# Tuning a minibinder against dTDP-4-dehydrorhamnose 3,5-epimerase

The target is dTDP-4-dehydrorhamnose 3,5-epimerase, an enzyme of bacterial rhamnose synthesis. The site combines an exposed strand edge, neighboring hydrophobic side chains and an aspartate-rich loop.

Target sequence: MEVIKTAIEGVFIIEPRLFKDDRGYFFESFSQREFNEKVRKVNFVQDNESKSSYGVLRGLHFQKPPYAQSKLVRVIKGAVLDVAVDIRKGSPTFGKYVSVELTEDNHRQFFIPRGFAHGFSVLTDEVIFQYKCDNFYAPQSEGALAWDDPDLGIDWRVPANEIVLSEKDNHHELLKDASWLFNYNESLY

Starting binder, 89 residues: MEYRIERKKKVGKDRVPGRERYYVDIDAYDEDDELLARVRVIALYVDGGIRVNFDVEILDERLTAEILREMMEKAEAEDPEEIIRRGEQ

Co-folded model of the target and the binder:
């Protein structure tokens, strides 16, 4: 697999090694040995899958220590814009984000380390979205930030009037008003 | 495969809820001028200064890691103050 650095340290775009012929394709969607060697030592413990329709937006989500999560994200069907926001106070990239289009056709994956808020918007009529995470779901540790925070300035590639949110995701605090954030100088691994 | 990477000269301006953003695009084309990918370098004023963000659009599965690495290197070399200055003109 090929690992592409983004402008934010520790956030990577991953290109799998694809084997194609007239019958279709094969690739290793995950290899623990290769991931630990090329990206980071991470013990993924839970895989999640969801199906969503056009304009659905989920985020910006994280879990607090001791249940902070790394995520390895990919799309099985359709397309999303996937977004990672650095929410580590004191980080040289604090409040910056990287977004990437993940599709069934590009096979790309996005690695989001602990200390980041994560979200995605659905660009196609439907998406099957899958990710690995390195901590179990912990509802007591949930945190979130507003998807439309003007200081983040995220273009979700879906017109604002077409965005579909859960009630919870429509009522999150802005980054500047956040009641809790990670600290850059504290180890999360 | 033969490709070219083009930094677009025009500074774009768009609106997201509550904020205007200025951007330049770095595009990769194949030899038939088909767009393989776009890295959008986005600059905006926030409290305490200028923030720069990157939006990576992968449009063609033929895009290689080598091409994307080159695009990202060019994107990181962009001056966000210059992007805003040109966008405000």
């Amino acid at each position: 697999m090929e690992v592409i650095k983004t402008a934010i340290e520790g956030v990577f775009i991953i290109e799998p090694r694809l084997f194609k012929d007239d019958r279709g394709y094969f690739f290793e969607s995950f290899s623990q040995r290769e991931f630990n060697e090329k990206v980071r030592k991470v013990n993924f413990v839970q895989d999640n899958e969801s199906k969503s329709s056009y304009g659905v937006l989920r985020g910006l989500h994280f879990q607090k220590p001791p249940y902070a999560q790394s995520k390895l994200v990919r799309v099985i069907k359709g397309a999303v814009l996937d977004v990672a926001v650095d929410i580590r106070k004191g980080s040289p990239t604090f409040g910056k984000y990287v977004s990437v289009e993940l599709t069934e056709d590009n096979h790309r994956q996005f690695f989001i380390p602990r200390g980041f808020a994560h979200g995605f918007s659905v660009l196609t009529d439907e998406v099957i979205f899958q990710y690995k995470c390195d901590n179990f779901y912990a509802p007591q540790s949930e945190g979130a930030l507003a998807w439309d925070d003007p200081d983040l300035g995220i273009d979700w590639r879906v017109p604002a009037n077409e965005i579909v949110l859960s009630e919870k995701d429509n009522h999150h605090e802005l980054l500047k008003d956040a009641s809790w954030l990670f600290n850059y100088n504290e180890s999360l691994y | 495969m033969e490709y070219r990477i083009e930094r677009k000269k025009k500074v774009g301006k768009d609106r997201v809820p509550g904020r205007e953003r200025y951007y330049v695009d770095i595009d990769a084309y194949d030899e038939d001028d088909e767009l393989l990918a776009r890295v959008r370098v986005i600059a905006l004023y926030v409290d305490g200064g200028i923030r720069v963000n990157f939006d990576v659009e992968i449009l063609d599965e033929r895009l290689t890691a080598e091409i994307l690495r080159e695009m990202m290197e060019k994107a990181e070399a962009e001056d966000p103050e210059e992007i805003i200055r040109r966008g405000e003109q």

The binder's fifth strand pairs with the target at Ser99 and Glu101, while its first helix covers target Ile4 and Ala7. Every structure here is a prediction, and every outcome is computed from those structures rather than measured.

## Ala65Arg/Glu76Tyr

Q: In the binder's first helix, Ala65 rests against target Glu2 and Ile4, its backbone bonding to Glu15. Binder Glu76 touches target Ala7. What happens with Ala65Arg/Glu76Tyr?

A: The variant is predicted to bind much more weakly than the starting design, and has no reliable placement. Arginine may be too large for alanine's niche, though tyrosine could also contribute.

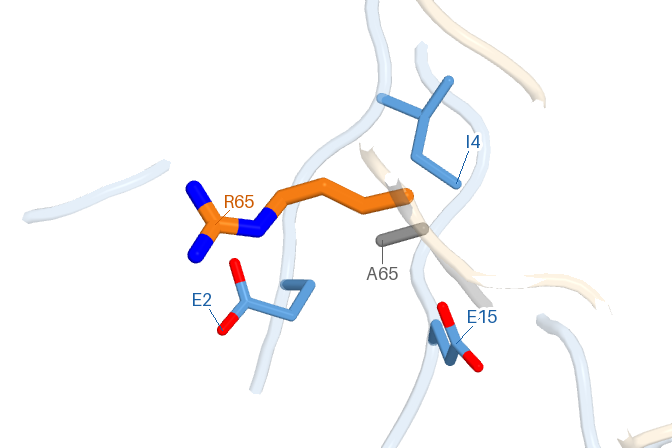
Ala65Arg beside target Glu2, Ile4 and Glu15, with the old side chain gray, the new one orange and target residues blue. These views use one predicted model apiece and draw its polar contacts as dashes; the text goes by what most predictions agree on, which may be fewer bonds.

## Ile42Leu/Ala65Lys

Q: Binder Ile42, in the fourth strand, grazes target Tyr97. How does Ile42Leu/Ala65Lys fare, placing lysine beside target Glu2 and Ile4?

A: It is expected to hurt greatly. Its contacts are uncertain, but a long side chain at position 65 may again crowd the helix.

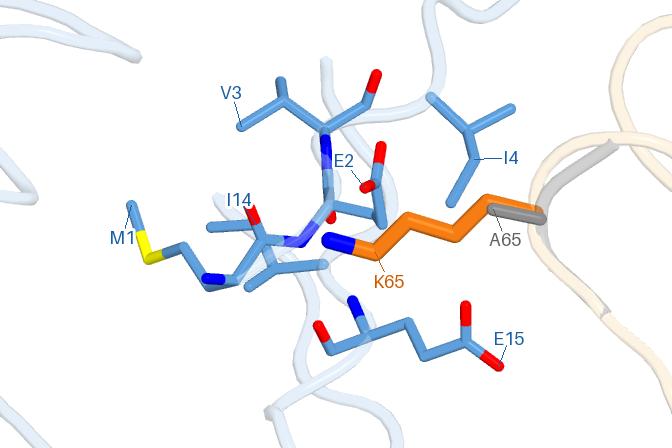
Ala65Lys overlaid on the earlier pose, near target Glu2, Ile4 and Glu15.

## Ile58Trp/Arg69Met

Q: The binder's fifth-strand Ile58 touches target Asn106 and Arg108. Its helical Arg69 salt-bridges target Glu2, hydrogen-bonds to Val3's backbone and leans on Ile4. What does Ile58Trp/Arg69Met do?

A: The pair is computed to be very unfavorable, with no dependable binding geometry. Tryptophan's bulk or methionine's poor hydrogen bonding could be responsible.

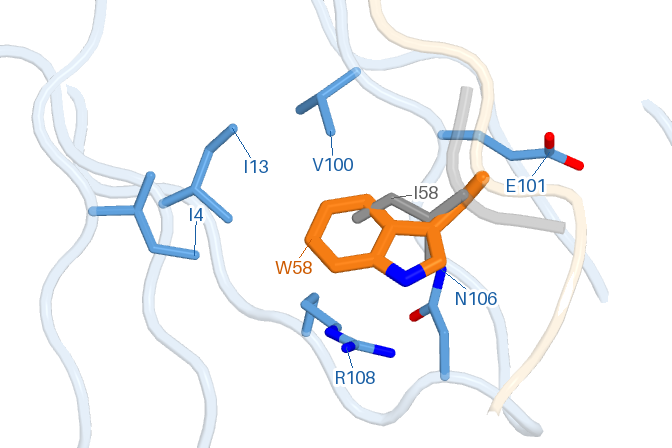
Ile58Trp among target Ile13, Val100, Asn106 and Arg108.

## Glu61Tyr/Arg69Tyr

Q: Binder loop residue Glu61 pairs with target Lys20, as binder Arg69 does with target Glu2. What if Glu61Tyr/Arg69Tyr makes both aromatic?

A: Much weaker binding is predicted, and the placement is unsettled. Rigid rings may suit these polar contacts poorly.

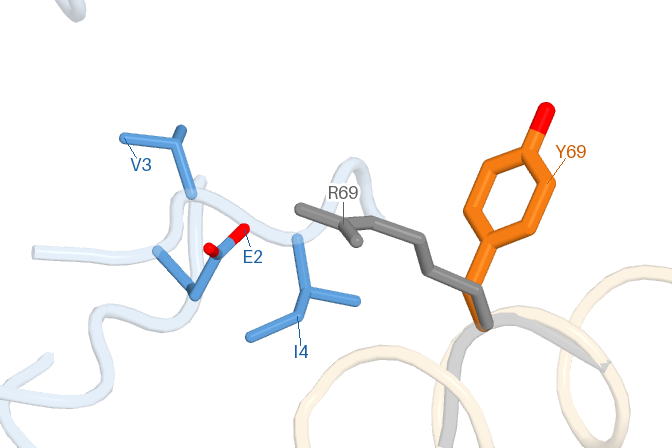
Arg69Tyr superimposed on the earlier pose, beside target Glu2, Val3 and Ile4.

## Leu44Ala/Arg69Ile

Q: The binder's fourth-strand Leu44 brushes the target loop from Pro150 to Gly153. What follows from Leu44Ala/Arg69Ile, which also replaces the arginine bonded to target Val3?

A: This is predicted to be harmful. No clear pose emerges, but isoleucine's side chain cannot hydrogen-bond, and alanine may leave a gap.

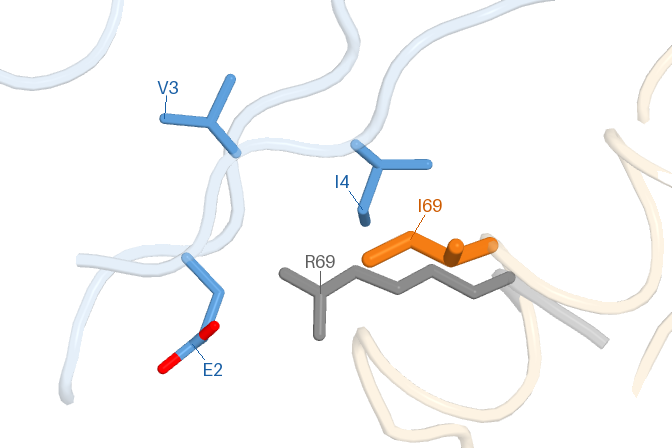
Arg69Ile beside target Glu2, Val3 and Ile4.

## Arg21Glu/Arg51Tyr

Q: The binder's third-strand Arg21 hydrogen-bonds to target Tyr97 and Gly153 and salt-bridges Asp155. Its fifth-strand Arg51 bonds to the target backbone at Gly95 and Asp151. How about Arg21Glu/Arg51Tyr?

A: The variant is expected to hurt badly and cannot be placed reliably. Glutamate probably repels the acidic loop, and neither replacement offers arginine's array of hydrogen-bond donors.

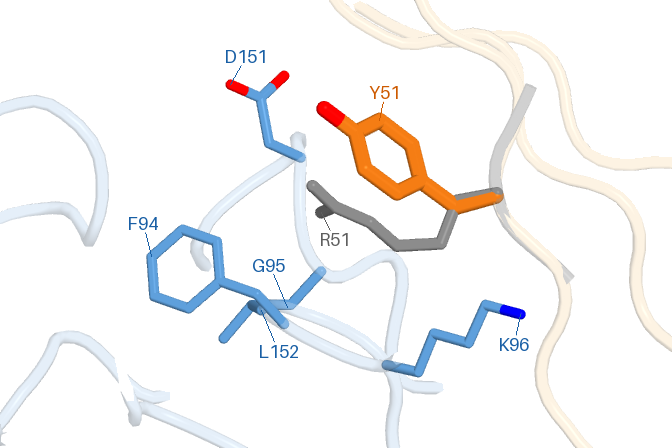
Arg51Tyr overlaid on the earlier pose, near target Gly95, Lys96 and Asp151.

## Arg21Gln/Ile42Val

Q: Binder Arg21 and Ile42 both reach target Tyr97. What if Arg21Gln/Ile42Val neutralizes one and shortens the other?

A: Binding is predicted to weaken, with the pose uncertain. Glutamine may lack the reach and charge that suit the acidic loop, although valine's effect is not separated.

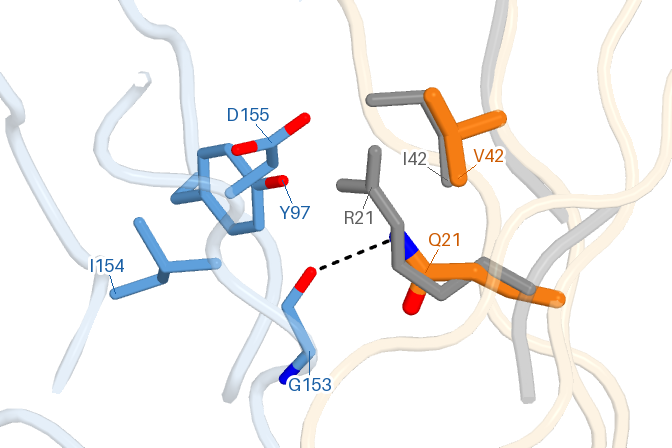
Arg21Gln/Ile42Val with target Tyr97, Gly153 and Asp155.

## Phe54Ile/Leu63Val

Q: The binder's fifth-strand Phe54 covers target Ala7 and pairs with Ser99's backbone. Its loop residue Leu63 makes a backbone bond to target Arg108. What comes of Phe54Ile/Leu63Val?

A: The combination is computed to be strongly unfavorable. No trustworthy complex results; losing the aromatic ring may loosen packing beside the paired strands.

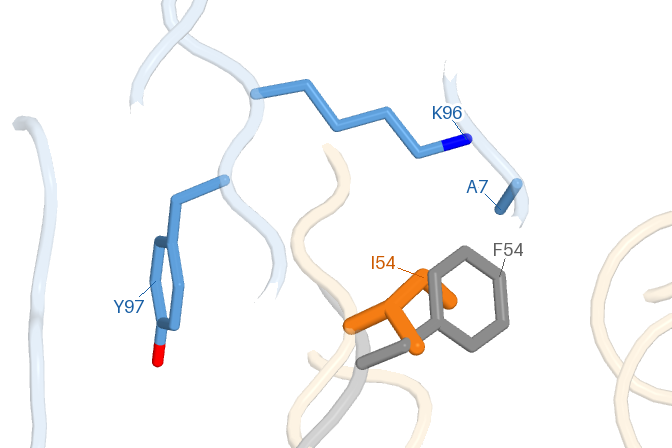
Phe54Ile near target Ala7, Lys96 and Tyr97.

## Leu63Val/Arg69Asp

Q: Leu63Val/Arg69Asp repeats the substitution near target Arg108 and reverses the charge facing target Glu2. What is the effect?

A: It is expected to hurt. Contacts cannot be assigned, but aspartate could repel Glu2, and its side chain cannot donate a hydrogen bond to the target backbone.

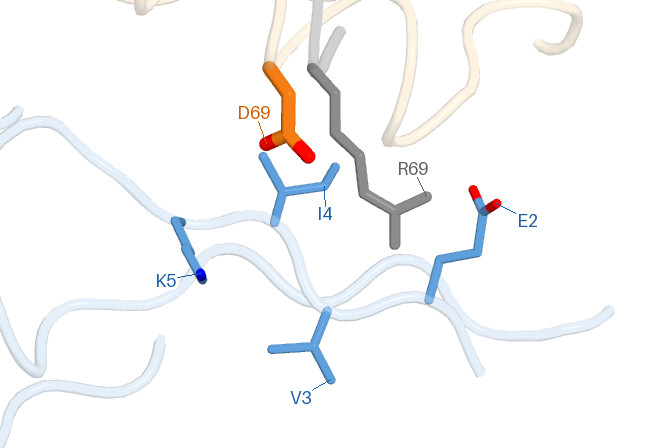
Arg69Asp alongside target Glu2 through Lys5.

## Val56Lys/Glu76Met

Q: Binder Val56, in the pairing strand, nestles against target Ile13 and Val100, while binder Glu76 meets target Ala7. How does Val56Lys/Glu76Met compare?

A: It is predicted to bind far more weakly, with no settled position. Burying a charge among hydrophobic residues is a plausible cause.

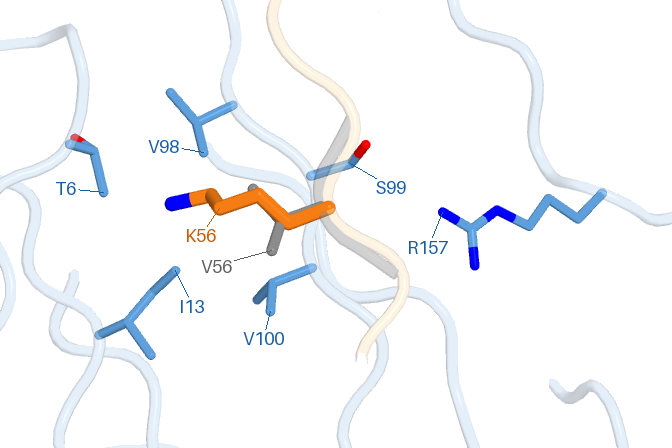
Val56Lys superimposed on the earlier pose, near target Ile13, Ser99 and Val100.

## Arg19Ile/Val56Glu

Q: The binder's third-strand Arg19 contacts target Pro150 and salt-bridges Asp151. What about Arg19Ile/Val56Glu, which also brings an acid toward target Ile13 and Val100?

A: This is predicted to be very harmful, and the geometry is unclear. Position 56 may reject either charge, and isoleucine cannot retain the salt bridge. The starting binder remains the best design so far.

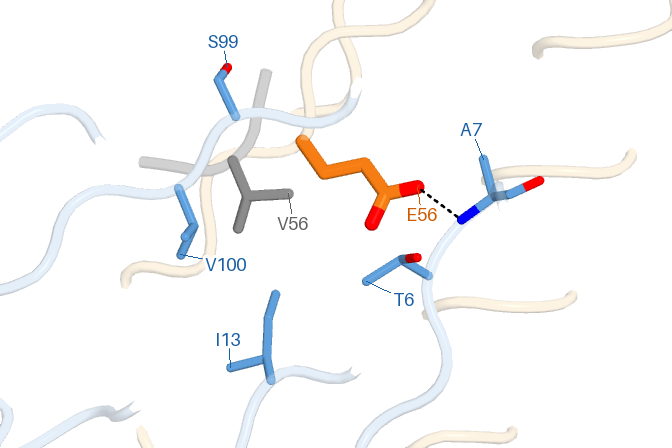
Val56Glu near target Ile13, Ser99 and Val100.

## Tyr45Arg/Arg69Gln

Q: The binder's fourth-strand Tyr45 has no lasting target contact, whereas its Arg69 engages target Glu2, Val3 and Ile4. What does Tyr45Arg/Arg69Gln bring?

A: The pair is expected to help and becomes the best design so far. Gln69 rests on target Lys5 and hydrogen-bonds to its backbone, while Arg45 finds no consistent partner. Binder Asp47 gains a salt bridge to target Lys176, although binder Arg21 loses its bridge to target Asp155. Glutamine's amide may suit the exposed backbone, but neither substitution can be credited alone.

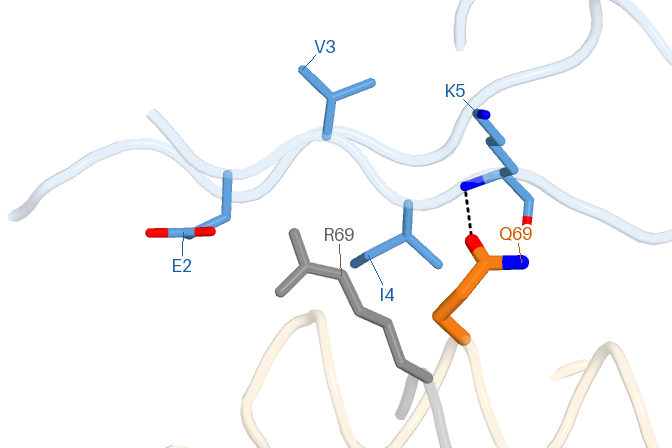
Arg69Gln alongside target Glu2 through Lys5.

## Glu57Arg/Leu63Val

Q: In this updated binder, neither fifth-strand Glu57 nor loop residue Leu63 touches the target consistently. What happens with Glu57Arg/Leu63Val?

A: The variant is predicted to bind much more tightly, and both substitutions are carried forward. Arg57 salt-bridges target Glu101 and lies against target Arg157 despite their like charges. Backbone hydrogen bonds return from binder Val56, Val63 and Ala65 to target Glu101, Arg108 and Glu15, respectively. Complementing Glu101 may steady the strand pairing, though valine could share the credit.

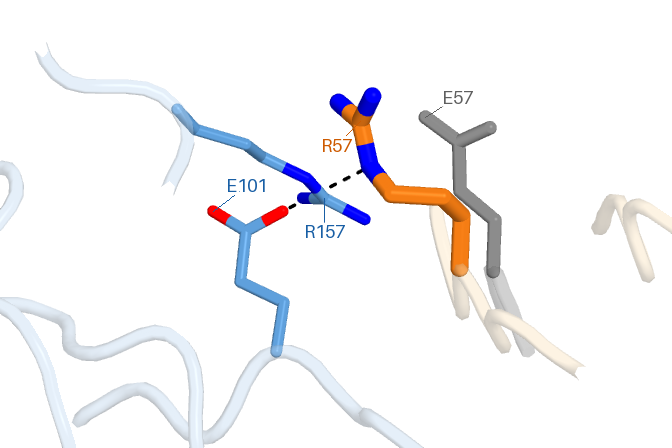
Glu57Arg with target Glu101 and Arg157.

## Leu44Phe/Ile58Ala

Q: Binder Leu44 skims the acidic loop, and binder Ile58 leans on target Arg108. What if Leu44Phe/Ile58Ala enlarges one and trims the other?

A: Against the best design so far, this is computed to be highly unfavorable. Phe44 meets target Asp151 and Gly153, but Ala58 scarcely reaches target Arg108, and binder Ala65 loses its bond to target Glu15. Lost packing at position 58 may outweigh the ring's new contacts.

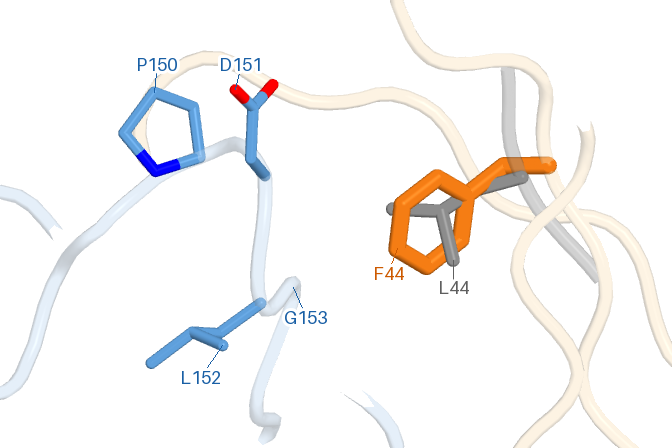
Leu44Phe beside target Pro150 through Gly153.

## Glu61Arg/Gln69Pro

Q: Binder Glu61 pairs with target Lys20, and binder Gln69 bonds to target Lys5. How does Glu61Arg/Gln69Pro fare?

A: Far weaker binding is predicted. Arg61 trades the salt bridge for a bond to target Asn106's backbone, while Pro69 only grazes target Ile4. Binder Val56 and Val63 also lose contacts, perhaps because proline distorts the helix or the loop shifts.

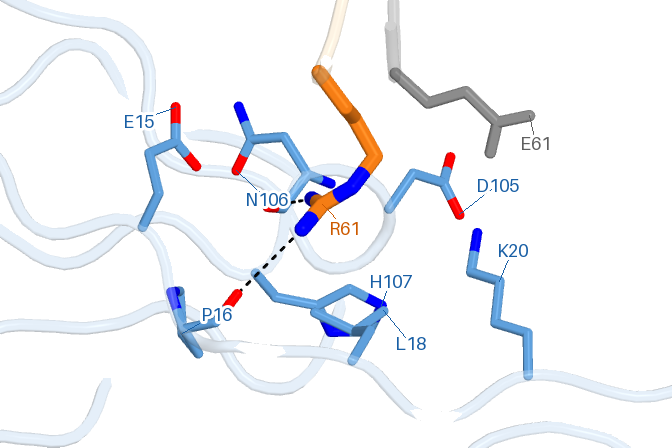
Glu61Arg near target Lys20 and Asn106.

## Val63Ile/Met72Tyr

Q: Binder Val63 bonds through its backbone to target Arg108, and the binder's helical Met72 covers target Thr6 and Ala7. What does Val63Ile/Met72Tyr do?

A: It is expected to hurt severely, leaving no credible pose. Tyrosine may fit poorly where flexible methionine lies, or isoleucine may crowd the loop.

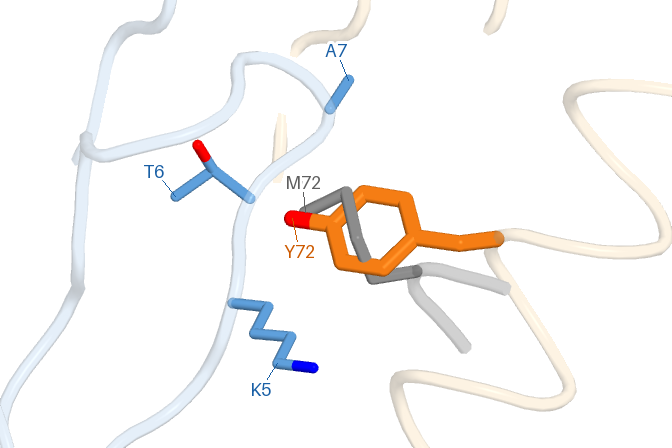
Met72Tyr beside target Lys5, Thr6 and Ala7.

## Val16Ser/Pro17Leu

Q: The binder's second-strand Val16 sits against target Gly153 and Asp155, and its loop residue Pro17 brushes target Asp148 and Pro150. What follows from Val16Ser/Pro17Leu?

A: The pair is predicted to be harmful. Ser16 hydrogen-bonds to target Ile154's backbone, and Leu17 contacts target Trp147 and Asp148. These contacts do not explain the decline; losing proline's rigidity might.

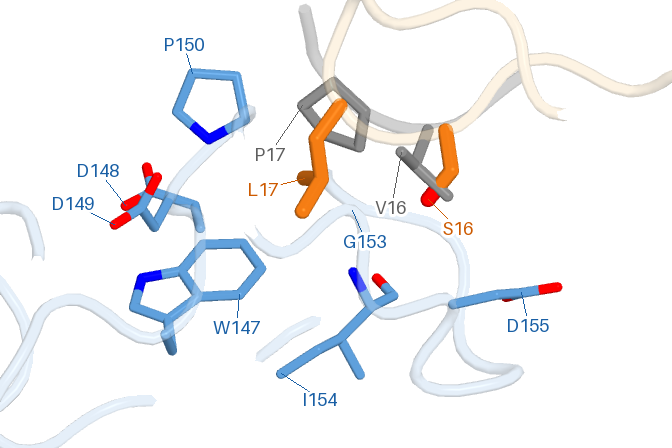
Val16Ser/Pro17Leu with target Trp147, Asp148, Gly153, Ile154 and Asp155.

## The resulting design

The best design overall carries Tyr45Arg/Glu57Arg/Leu63Val/Arg69Gln and is predicted to bind much more tightly than the starting binder.

Final sequence: MEYRIERKKKVGKDRVPGRERYYVDIDAYDEDDELLARVRVIALRVDGGIRVNFDVRILDERVTAEILQEMMEKAEAEDPEEIIRRGEQ

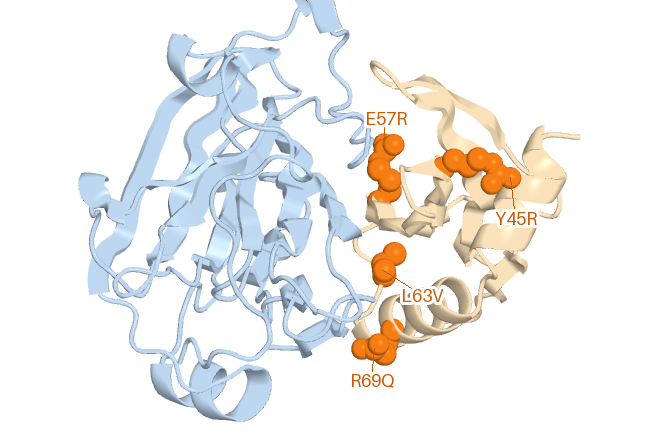
The final complex, with the target pale blue, the binder pale orange and the substituted side chains as orange spheres.

## What this target wants

The predictions favor a binder strand paired along target Tyr97 to Glu101, with hydrophobic Phe54, Val56 and Ile58. Binder Asp55 and Arg57 complement target Arg157 and Glu101, respectively. Binder arginines 19, 21 and 51 offer hydrogen-bond donors to the acidic loop, while binder Glu61 meets target Lys20 and binder Val63 presents its backbone to target Arg108. Along the binder helix, the favored residues are small Ala65, polar Gln69 and flexible Met72.

Because substitutions come in pairs, individual preferences remain inferences: Leu63Val appears in both losing and winning variants. With that caution, the predictions favor keeping binder Val16 and Pro17 and avoiding charge at 56, long side chains at 65, drastic size changes at 58, an acid at 21, and hydrophobic residues, aspartate or proline at 69.